# Side-chain choices in a minibinder against a 2Fe-2S ferredoxin

The target is a 2Fe-2S ferredoxin from Pseudomonadota.

Target sequence: MTAIPYARVLFAGPDLGRGSFGELFRRQLIALRGEAALADIVDTGDGYDALWQRVQESPRPLLVIDLEVESSTQHLDWLRSELARLGAPEGLFVASPLGQFDSDPASVACALAERRELHLDCLEVPELPERHSWSCIPPHARRLLLCNGPRCTRRGALPLWKKLRETLKAAGKLECEGGVHITRTQCQFPCDSGPTASLYPEGEWYRIRDEAEVLRWVQERIVEERQVPELLMEP

Starting minibinder: FGMFSEIDDEWILRVKTRRPEVVDLMRSQDVERYEEREGDWHSIELYFRDEEEALRVAERVFDRMRELRR

The two are predicted to dock like this:
Amino acid sequence: MTAIPYARVLFAGPDLGRGSFGELFRRQLIALRGEAALADIVDTGDGYDALWQRVQESPRPLLVIDLEVESSTQHLDWLRSELARLGAPEGLFVASPLGQFDSDPASVACALAERRELHLDCLEVPELPERHSWSCIPPHARRLLLCNGPRCTRRGALPLWKKLRETLKAAGKLECEGGVHITRTQCQFPCDSGPTASLYPEGEWYRIRDEAEVLRWVQERIVEERQVPELLMEP
Amino acid sequence: FGMFSEIDDEWILRVKTRRPEVVDLMRSQDVERYEEREGDWHSIELYFRDEEEALRVAERVFDRMRELRR
Repeated sequence: MTAIPYARVLFAGPDLGRGSFGELFRRQLIALRGEAALADIVDTGDGYDALWQRVQESPRPLLVIDLEVESSTQHLDWLRSELARLGAPEGLFVASPLGQFDSDPASVACALAERRELHLDCLEVPELPERHSWSCIPPHARRLLLCNGPRCTRRGALPLWKKLRETLKAAGKLECEGGVHITRTQCQFPCDSGPTASLYPEGEWYRIRDEAEVLRWVQERIVEERQVPELLMEP
Repeated sequence: FGMFSEIDDEWILRVKTRRPEVVDLMRSQDVERYEEREGDWHSIELYFRDEEEALRVAERVFDRMRELRR
């Protein structure tokens, strides 16, 4: 038996109800589930308010197929948390191909709707690994922008990014009151001097080349509030 | 699966797959620019300057993927 056990299955994603790519999705969905299935599409191109409303209006058990283009397990955790917050989360489930399409998107979505072992219960939202909300500006007093452009990446910017985050967190200074918000950027120039990092609002530019320099920079510049002229870049 | 990049003025068709047949299909499309990233899942993105061309290719790729299933 191929019947779906849900009272309703919603297909949620950007531009599914409009535009040329949405037309391809809609045509195939009709071929697979009939024209009535068009009513089960929720276009999220203008945000998620339409999805929240449709979920609140829909009978349970309900499945939401997430067709977000840049989906991830973190996006699904967020989505489940938001859906659970709407009230009446019993019988509410989510599934996503996570952008993984070995066939046309409608076929993938319909096949996924029949794979109950892959449906995530909104009552079982996992505990998030950090306390910061992905939808909020993290608290901070300053921003550190680390270049992850091609030349800086070749010189080891990614391991330094990880070490910077770890070291700031250990010092109680990562994305907190009075602390540092750290972001990776494309090339900030000068690329020949990388790995390059800039600190604002101070406007200071640094070359931080290894873990020892990360530890020194965090301790001296951030914890002790002292200049670190050996790492400072000059015009 | 498909989007318009306003910054680059391009339509993008993206397939993320573990199937070599699908990878070869995407590589065989005659497009001016594409990007590919390997990993547990191969991500291939085809870039188009014309919306109608993007749709014709997308439809062709999806039709072919359906023919190649199993």

All structures here are predicted, and the binding outcomes are computed from them rather than measured.

## F1->D

Is the interaction with the target likely to be reinforced by F1->D, in the binder's first strand?

Result: No, it is likely undermined relative to the parent, meaning the best design so far, here the starting one. Binder F1 rests against target F101 and P105, whereas the aspartate variant cannot be placed on the target with confidence. A short, charged side chain is probably a poor partner for those nonpolar rings.

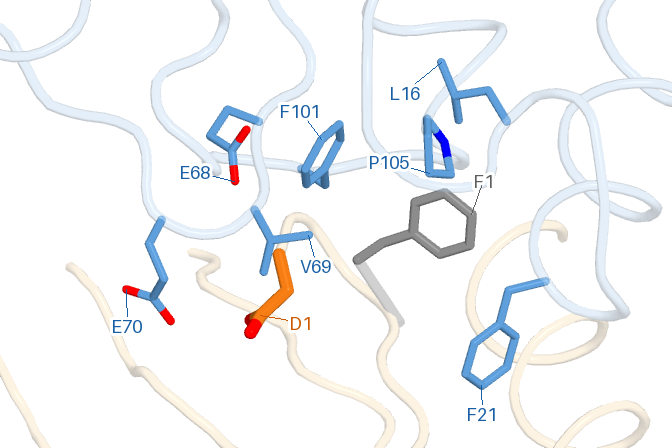
F1->D overlaid on the parent's pose near target F21, V69, F101 and P105, with the old side chain gray, the new one orange and target residues blue. Only one of the repeated predictions is pictured each time, with dashes for its possible hydrogen bonds; only those that persist from model to model count as bonds in the text.

## F62->T

Does F62->T, in the binder's second helix, strengthen predicted binding?

Result: No, predicted binding gets weaker. The parent's F62 lies against target D104 and P105, and with threonine no reliable arrangement of the complex emerges. Threonine may be too short to cover that surface, and its branched side chain tends to suit helices poorly.

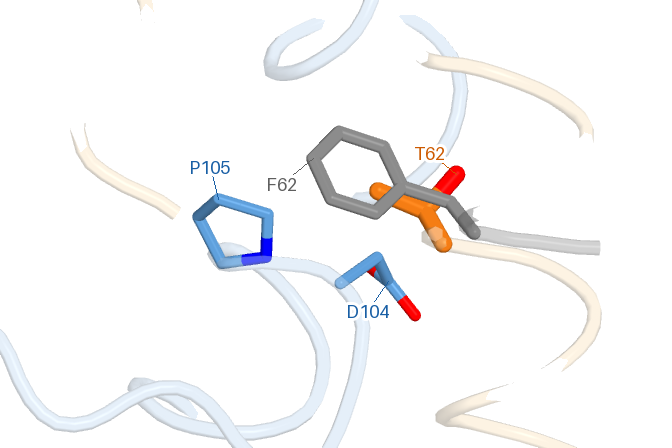
F62->T on the parent's pose, beside target D104 and P105.

## M65->Y

Is the M65->Y variant, altered one turn along that helix, expected to be a stronger or weaker binder than the parent?

Result: Weaker, by prediction. Binder M65 fits against D102 and S103 in a target loop, but the tyrosine variant's placement is uncertain. A flexible methionine may follow the loop's shape in a way that a rigid ring cannot.

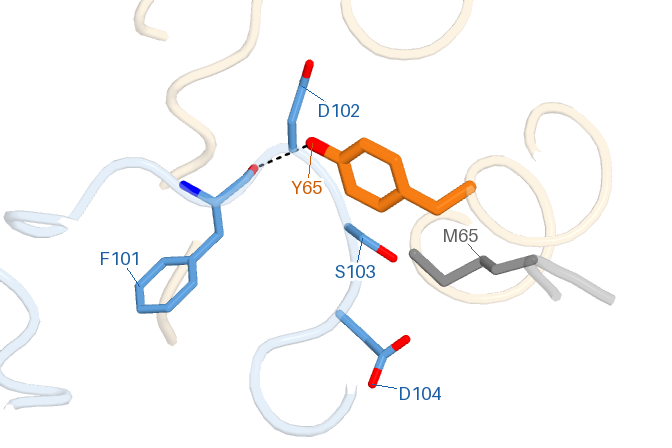
M65->Y beside target F101, D102, S103 and D104.

## M65->K

Will M65->K let the binder engage the target more strongly in the model?

Result: No, the modelled engagement is far weaker. Lysine might look attractive near the acidic target residues D102 and D104, yet methionine's packing on D102 and S103 gives way to a complex with no dependable geometry. Perhaps this spot is too enclosed to accommodate a charge.

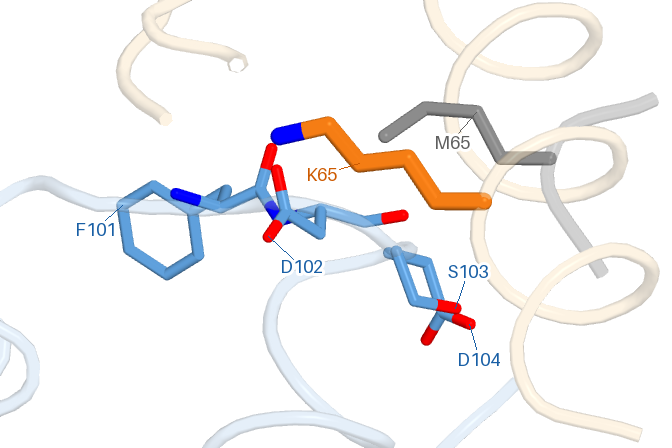
M65->K on the parent's pose, with target F101 through D104.

## F1->T

Is the interaction likely to be reinforced by F1->T, which puts an uncharged residue at the binder's first position?

Result: No, it is likely undermined. The ring that meets target F101 and P105 is gone, and the variant has no trustworthy placement. Since threonine and aspartate both fall short, the loss of a large nonpolar surface seems a better explanation than charge alone.

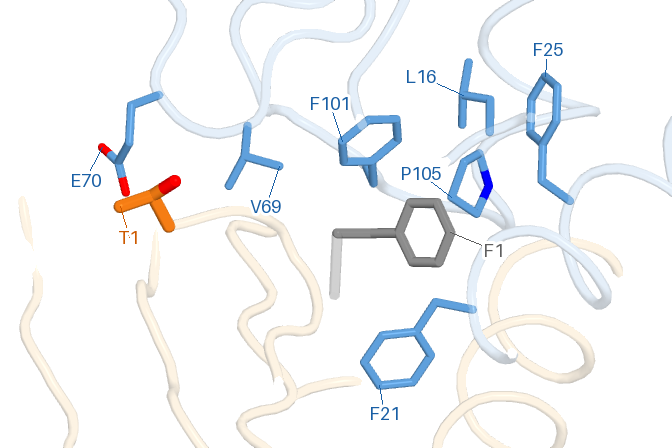
F1->T on the parent's pose, near target F21, F25, V69, F101 and P105.

## F62->N

Does F62->N strengthen the binder's computed hold on the target?

Result: No, computed binding gets much weaker. A small polar amide replaces the ring lying against target D104 and P105, and the new contacts cannot be assigned reliably. Together with threonine, this suggests a need for nonpolar bulk, though the contacts do not explain why asparagine costs more.

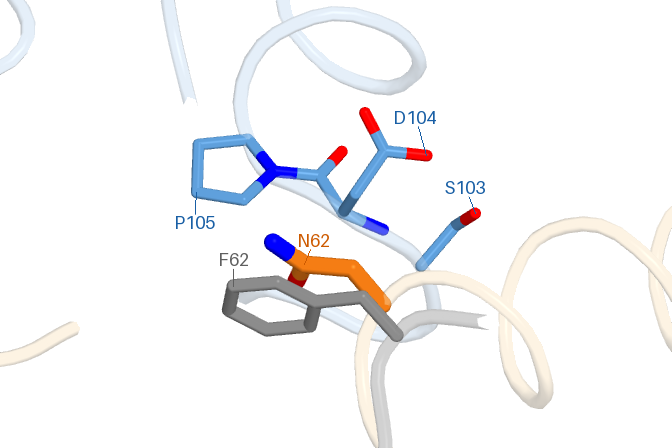
F62->N on the parent's pose, beside target S103, D104 and P105.

## M65->H

Is the M65->H variant predicted to bind more strongly or more weakly than the parent?

Result: Far more weakly, the prediction says. Methionine's fit against target D102 and S103 again has no convincing replacement. Tyrosine, lysine and histidine all bring polar groups and a different shape, so the position appears to prefer a slender, nonpolar chain.

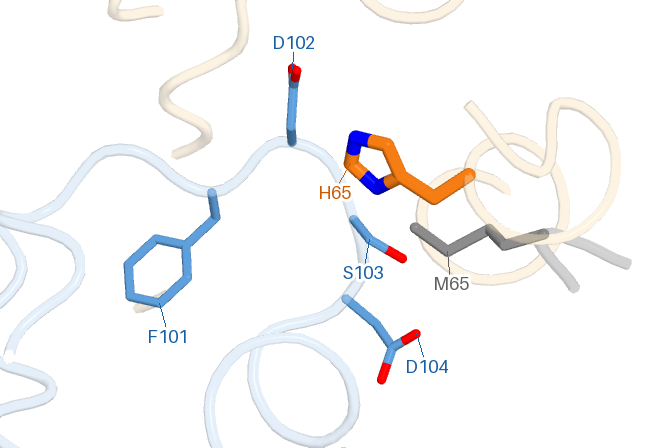
M65->H alongside the target loop from F101 to D104.

## E59->H

Will E59->H, in the second helix, let the modelled binder engage the target more strongly?

Result: No, it is predicted to engage less strongly. Binder E59 leans on target L24 and forms a salt bridge, a pairing of opposite charges, with target R27. The variant's position is uncertain, but histidine has no negative charge to offer R27, which plausibly accounts for the loss.

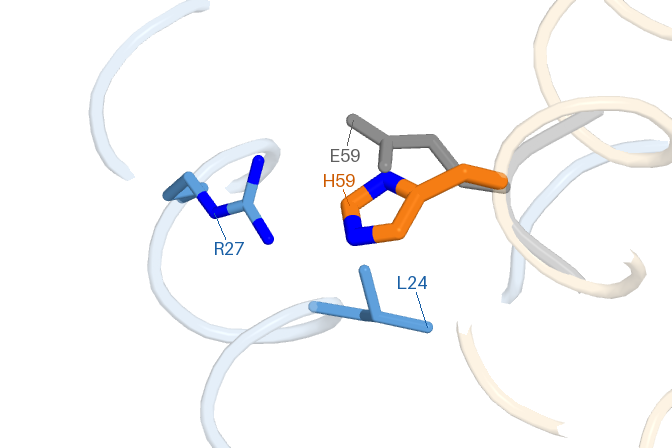
E59->H on the parent's pose, with target L24 and R27.

## T17->N

Is the interaction likely to be reinforced by T17->N, in the binder's second strand?

Result: No, it is likely left as is, and the parent stays. Binder T17 hydrogen-bonds to target D102, while asparagine bonds to the backbone of target F101. The binder shifts, bringing its I7, Y47 and R69 against target P150, R154 and D102 respectively, but its R19 loses a salt bridge with D102. These gains and losses may roughly cancel.

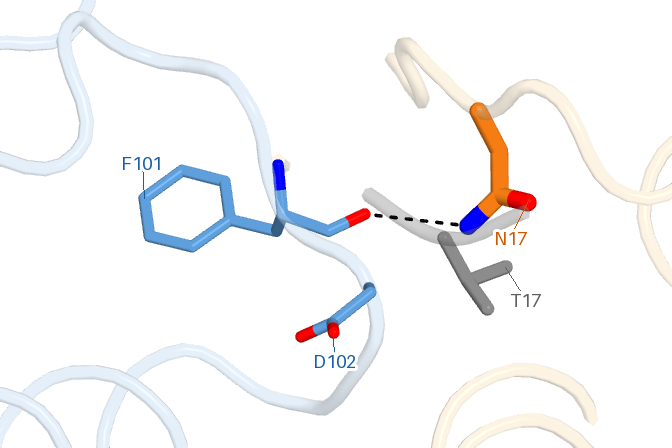
T17->N next to target F101 and D102.

## E51->L

Does E51->L, in the binder's second helix, strengthen predicted binding?

Result: No, predicted binding gets far weaker. Binder E51 both touches target S20 and hydrogen-bonds to it, and the leucine variant finds no well-defined placement. A leucine side chain cannot form that bond, so S20 probably needs a polar partner here.

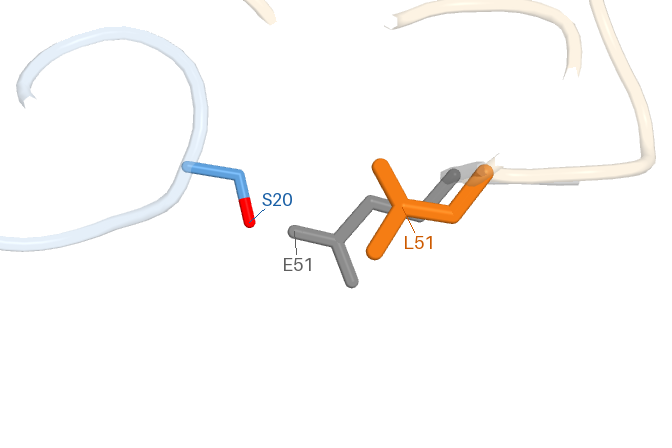
E51->L on the parent's pose, beside target S20.

## R66->H

Is the R66->H variant, changed late in the second helix, a stronger or weaker predicted binder than the parent?

Result: A weaker predicted binder. Binder R66 reaches target Q28 and forms a salt bridge with target D104. With histidine, the binder shifts and this residue only grazes target S103, D104 and S107. Being shorter and mostly neutral, histidine seems to lack both the reach and the charge required.

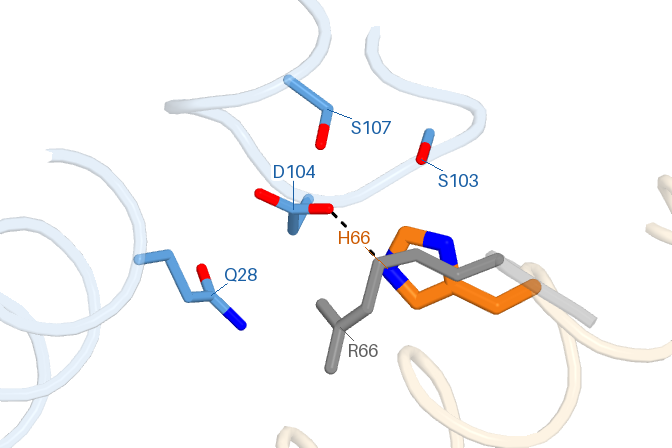
R66->H among target Q28, S103, D104 and S107.

## F4->L

Will F4->L, in the first strand, let the binder engage the target more strongly in the model?

Result: Yes, far more strongly by prediction, and this variant becomes the parent. Binder F4 has no consistent target contact, whereas leucine settles against target F21. Binder M3 also gains contact with F21, and binder F1 forms a backbone-to-backbone hydrogen bond with target F101. The smaller side chain may let the whole strand seat better, so that its neighbours benefit too.

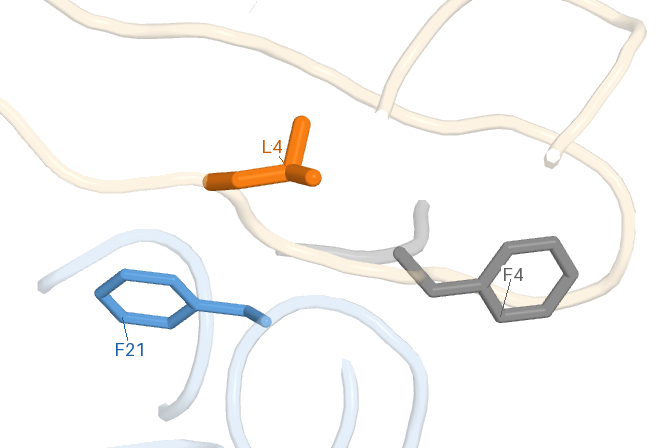
F4->L beside target F21, with the earlier binder overlaid on the new pose.

## E59->R

Is the interaction likely to be reinforced by E59->R, made on the parent that now carries L4?

Result: No, it is likely undermined severely. Glutamate contacts target L24 and pairs with target R27, while the arginine variant yields no reliable complex. Reversing the charge probably turns attraction to R27 into repulsion. Both this and the histidine substitution point to a preference for an acid.

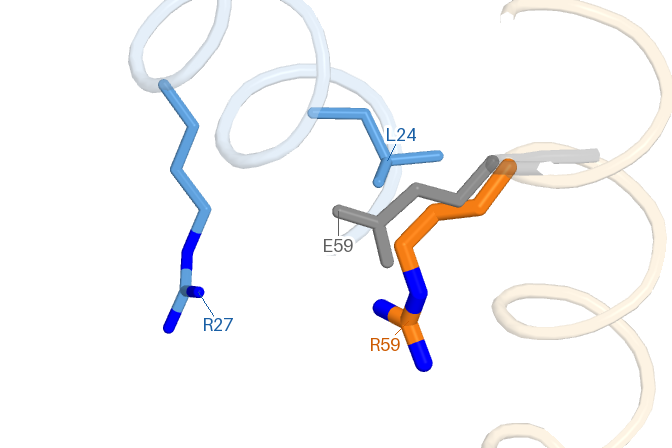
E59->R near target L24 and R27.

## D8->Q

Does D8->Q, in the loop after the binder's first strand, strengthen computed binding?

Result: No, computed binding stays about the same, so the substitution is not kept. Binder D8 makes no lasting target contact, and glutamine reaches the backbone of target C187 with a hydrogen bond. As the binder shifts, its E32 meets target R154, but its W41 loses a hydrogen bond to the backbone of target G99. One bond may simply be traded for another.

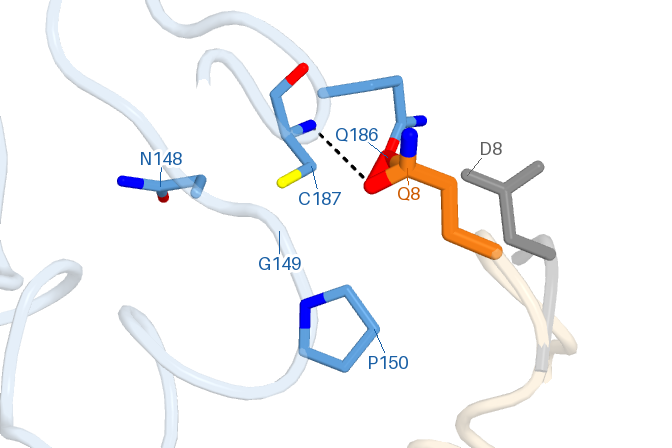
D8->Q near target N148, P150, Q186 and C187, with the earlier binder overlaid on the new pose.

## R69->A

Is the R69->A variant, altered at the end of the second helix, expected to be a stronger or weaker binder than the parent?

Result: Stronger, by prediction, and A69 joins L4 in the parent. Arginine only brushes target S103 and S107, and alanine is just as lightly engaged with target D102 and S103. The binder shifts, however: its M3 meets target E68, its K16 hydrogen-bonds to the backbone of target V69, and its Y34 meets target K162, while its W41 loses the bond to target G99. The local contacts do not explain the gain, but trimming a long side chain may permit a better overall fit.

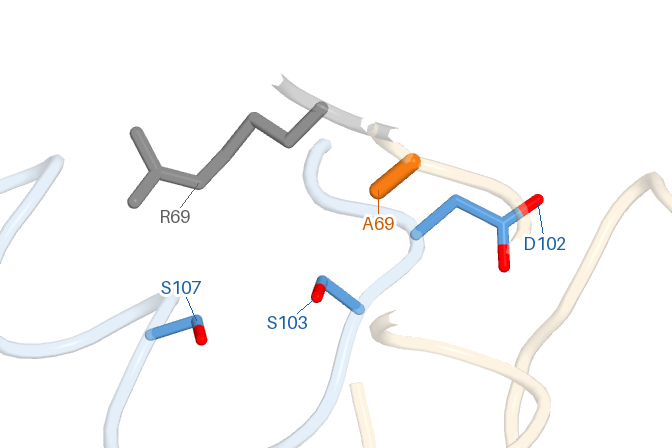
R69->A with target D102, S103 and S107.

## L55->E

Will L55->E, in the second helix, let the modelled binder engage the target more strongly?

Result: Yes, it is predicted to engage more strongly, and E55 is carried forward. Leucine lies against target S20 and L24. Glutamate gives up L24 but keeps S20 and adds a hydrogen bond to it, which plausibly suits a polar serine better. Elsewhere, binder M3 gains target L67, binder E36 no longer sits close to the like-charged target E166, and binder E51 loses its packing against S20. The benefit may therefore be partly indirect.

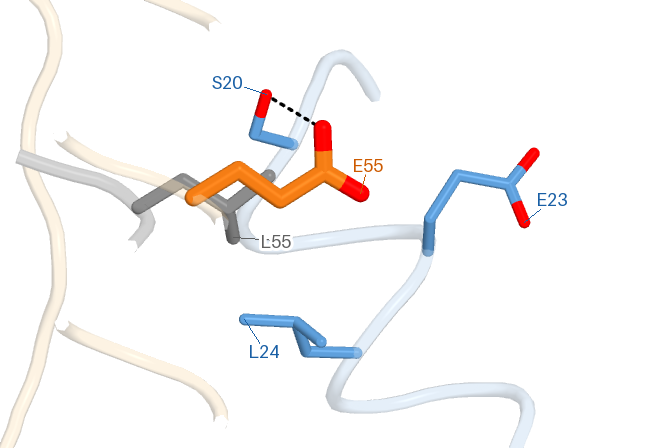
L55->E beside target S20, E23 and L24.

## E10->F

Is the interaction likely to be reinforced by E10->F, in the binder's second strand?

Result: No, it is likely left as is, and the parent keeps E10. Glutamate forms a salt bridge with target R151, whereas phenylalanine rests on target T153 and L158. Binder Y34 gains a hydrogen bond to target E166, binder R49 gains one to the backbone of T153, and binder Y47 meets target P159. The added contacts may only make up for the missing salt bridge.

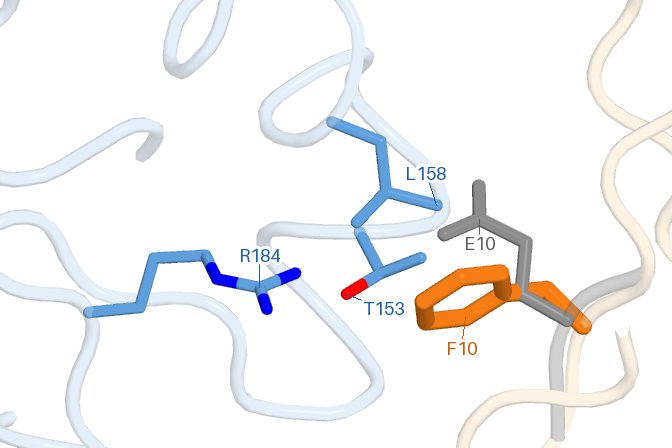
E10->F near target T153, L158 and R184, with the earlier binder overlaid on the new pose.

## The resulting design and what the target wants

The best design carries F4->L, R69->A and L55->E. It is predicted to bind far more strongly than the starting minibinder, and its interface is modelled with confidence.

Final sequence: FGMLSEIDDEWILRVKTRRPEVVDLMRSQDVERYEEREGDWHSIELYFRDEEEAERVAERVFDRMRELAR

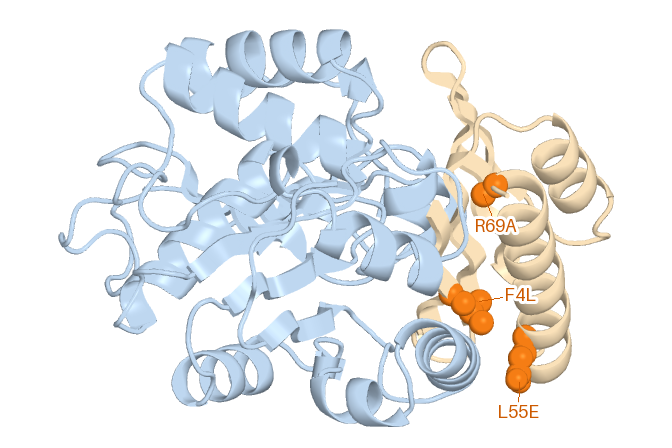
The whole final complex, with the target pale blue, the binder pale orange and the side chains that differ from the start as orange spheres.

The predictions favor a nonpolar centre built from the binder's first strand and second helix. Binder F1 nestles among target residues including L67, V69, P105 and V108, while binder M3, L4 and F62 gather around target F21. Phenylalanine is preferred to the small polar or charged residues tried at positions 1 and 62, but leucine does far better than phenylalanine at position 4. At binder position 65, beside target S103, methionine is favored over tyrosine, lysine and histidine.

Around that centre, the predictions favor matched polar partners: glutamates at binder positions 51 and 55 to hydrogen-bond with target S20, glutamate at 59 to pair with target R27, and arginine at 66 to pair with target D104. Alanine is preferred to arginine at binder position 69, while positions 8, 10 and 17 tolerate the substitutions tried without a clear gain.

The changes to avoid, as far as predicted binding goes, are trading the rings at binder positions 1 and 62 for small polar groups, putting a charge or a polar ring at 65, removing the hydrogen-bonding group at 51, and giving up the complementary charges at 59 and 66.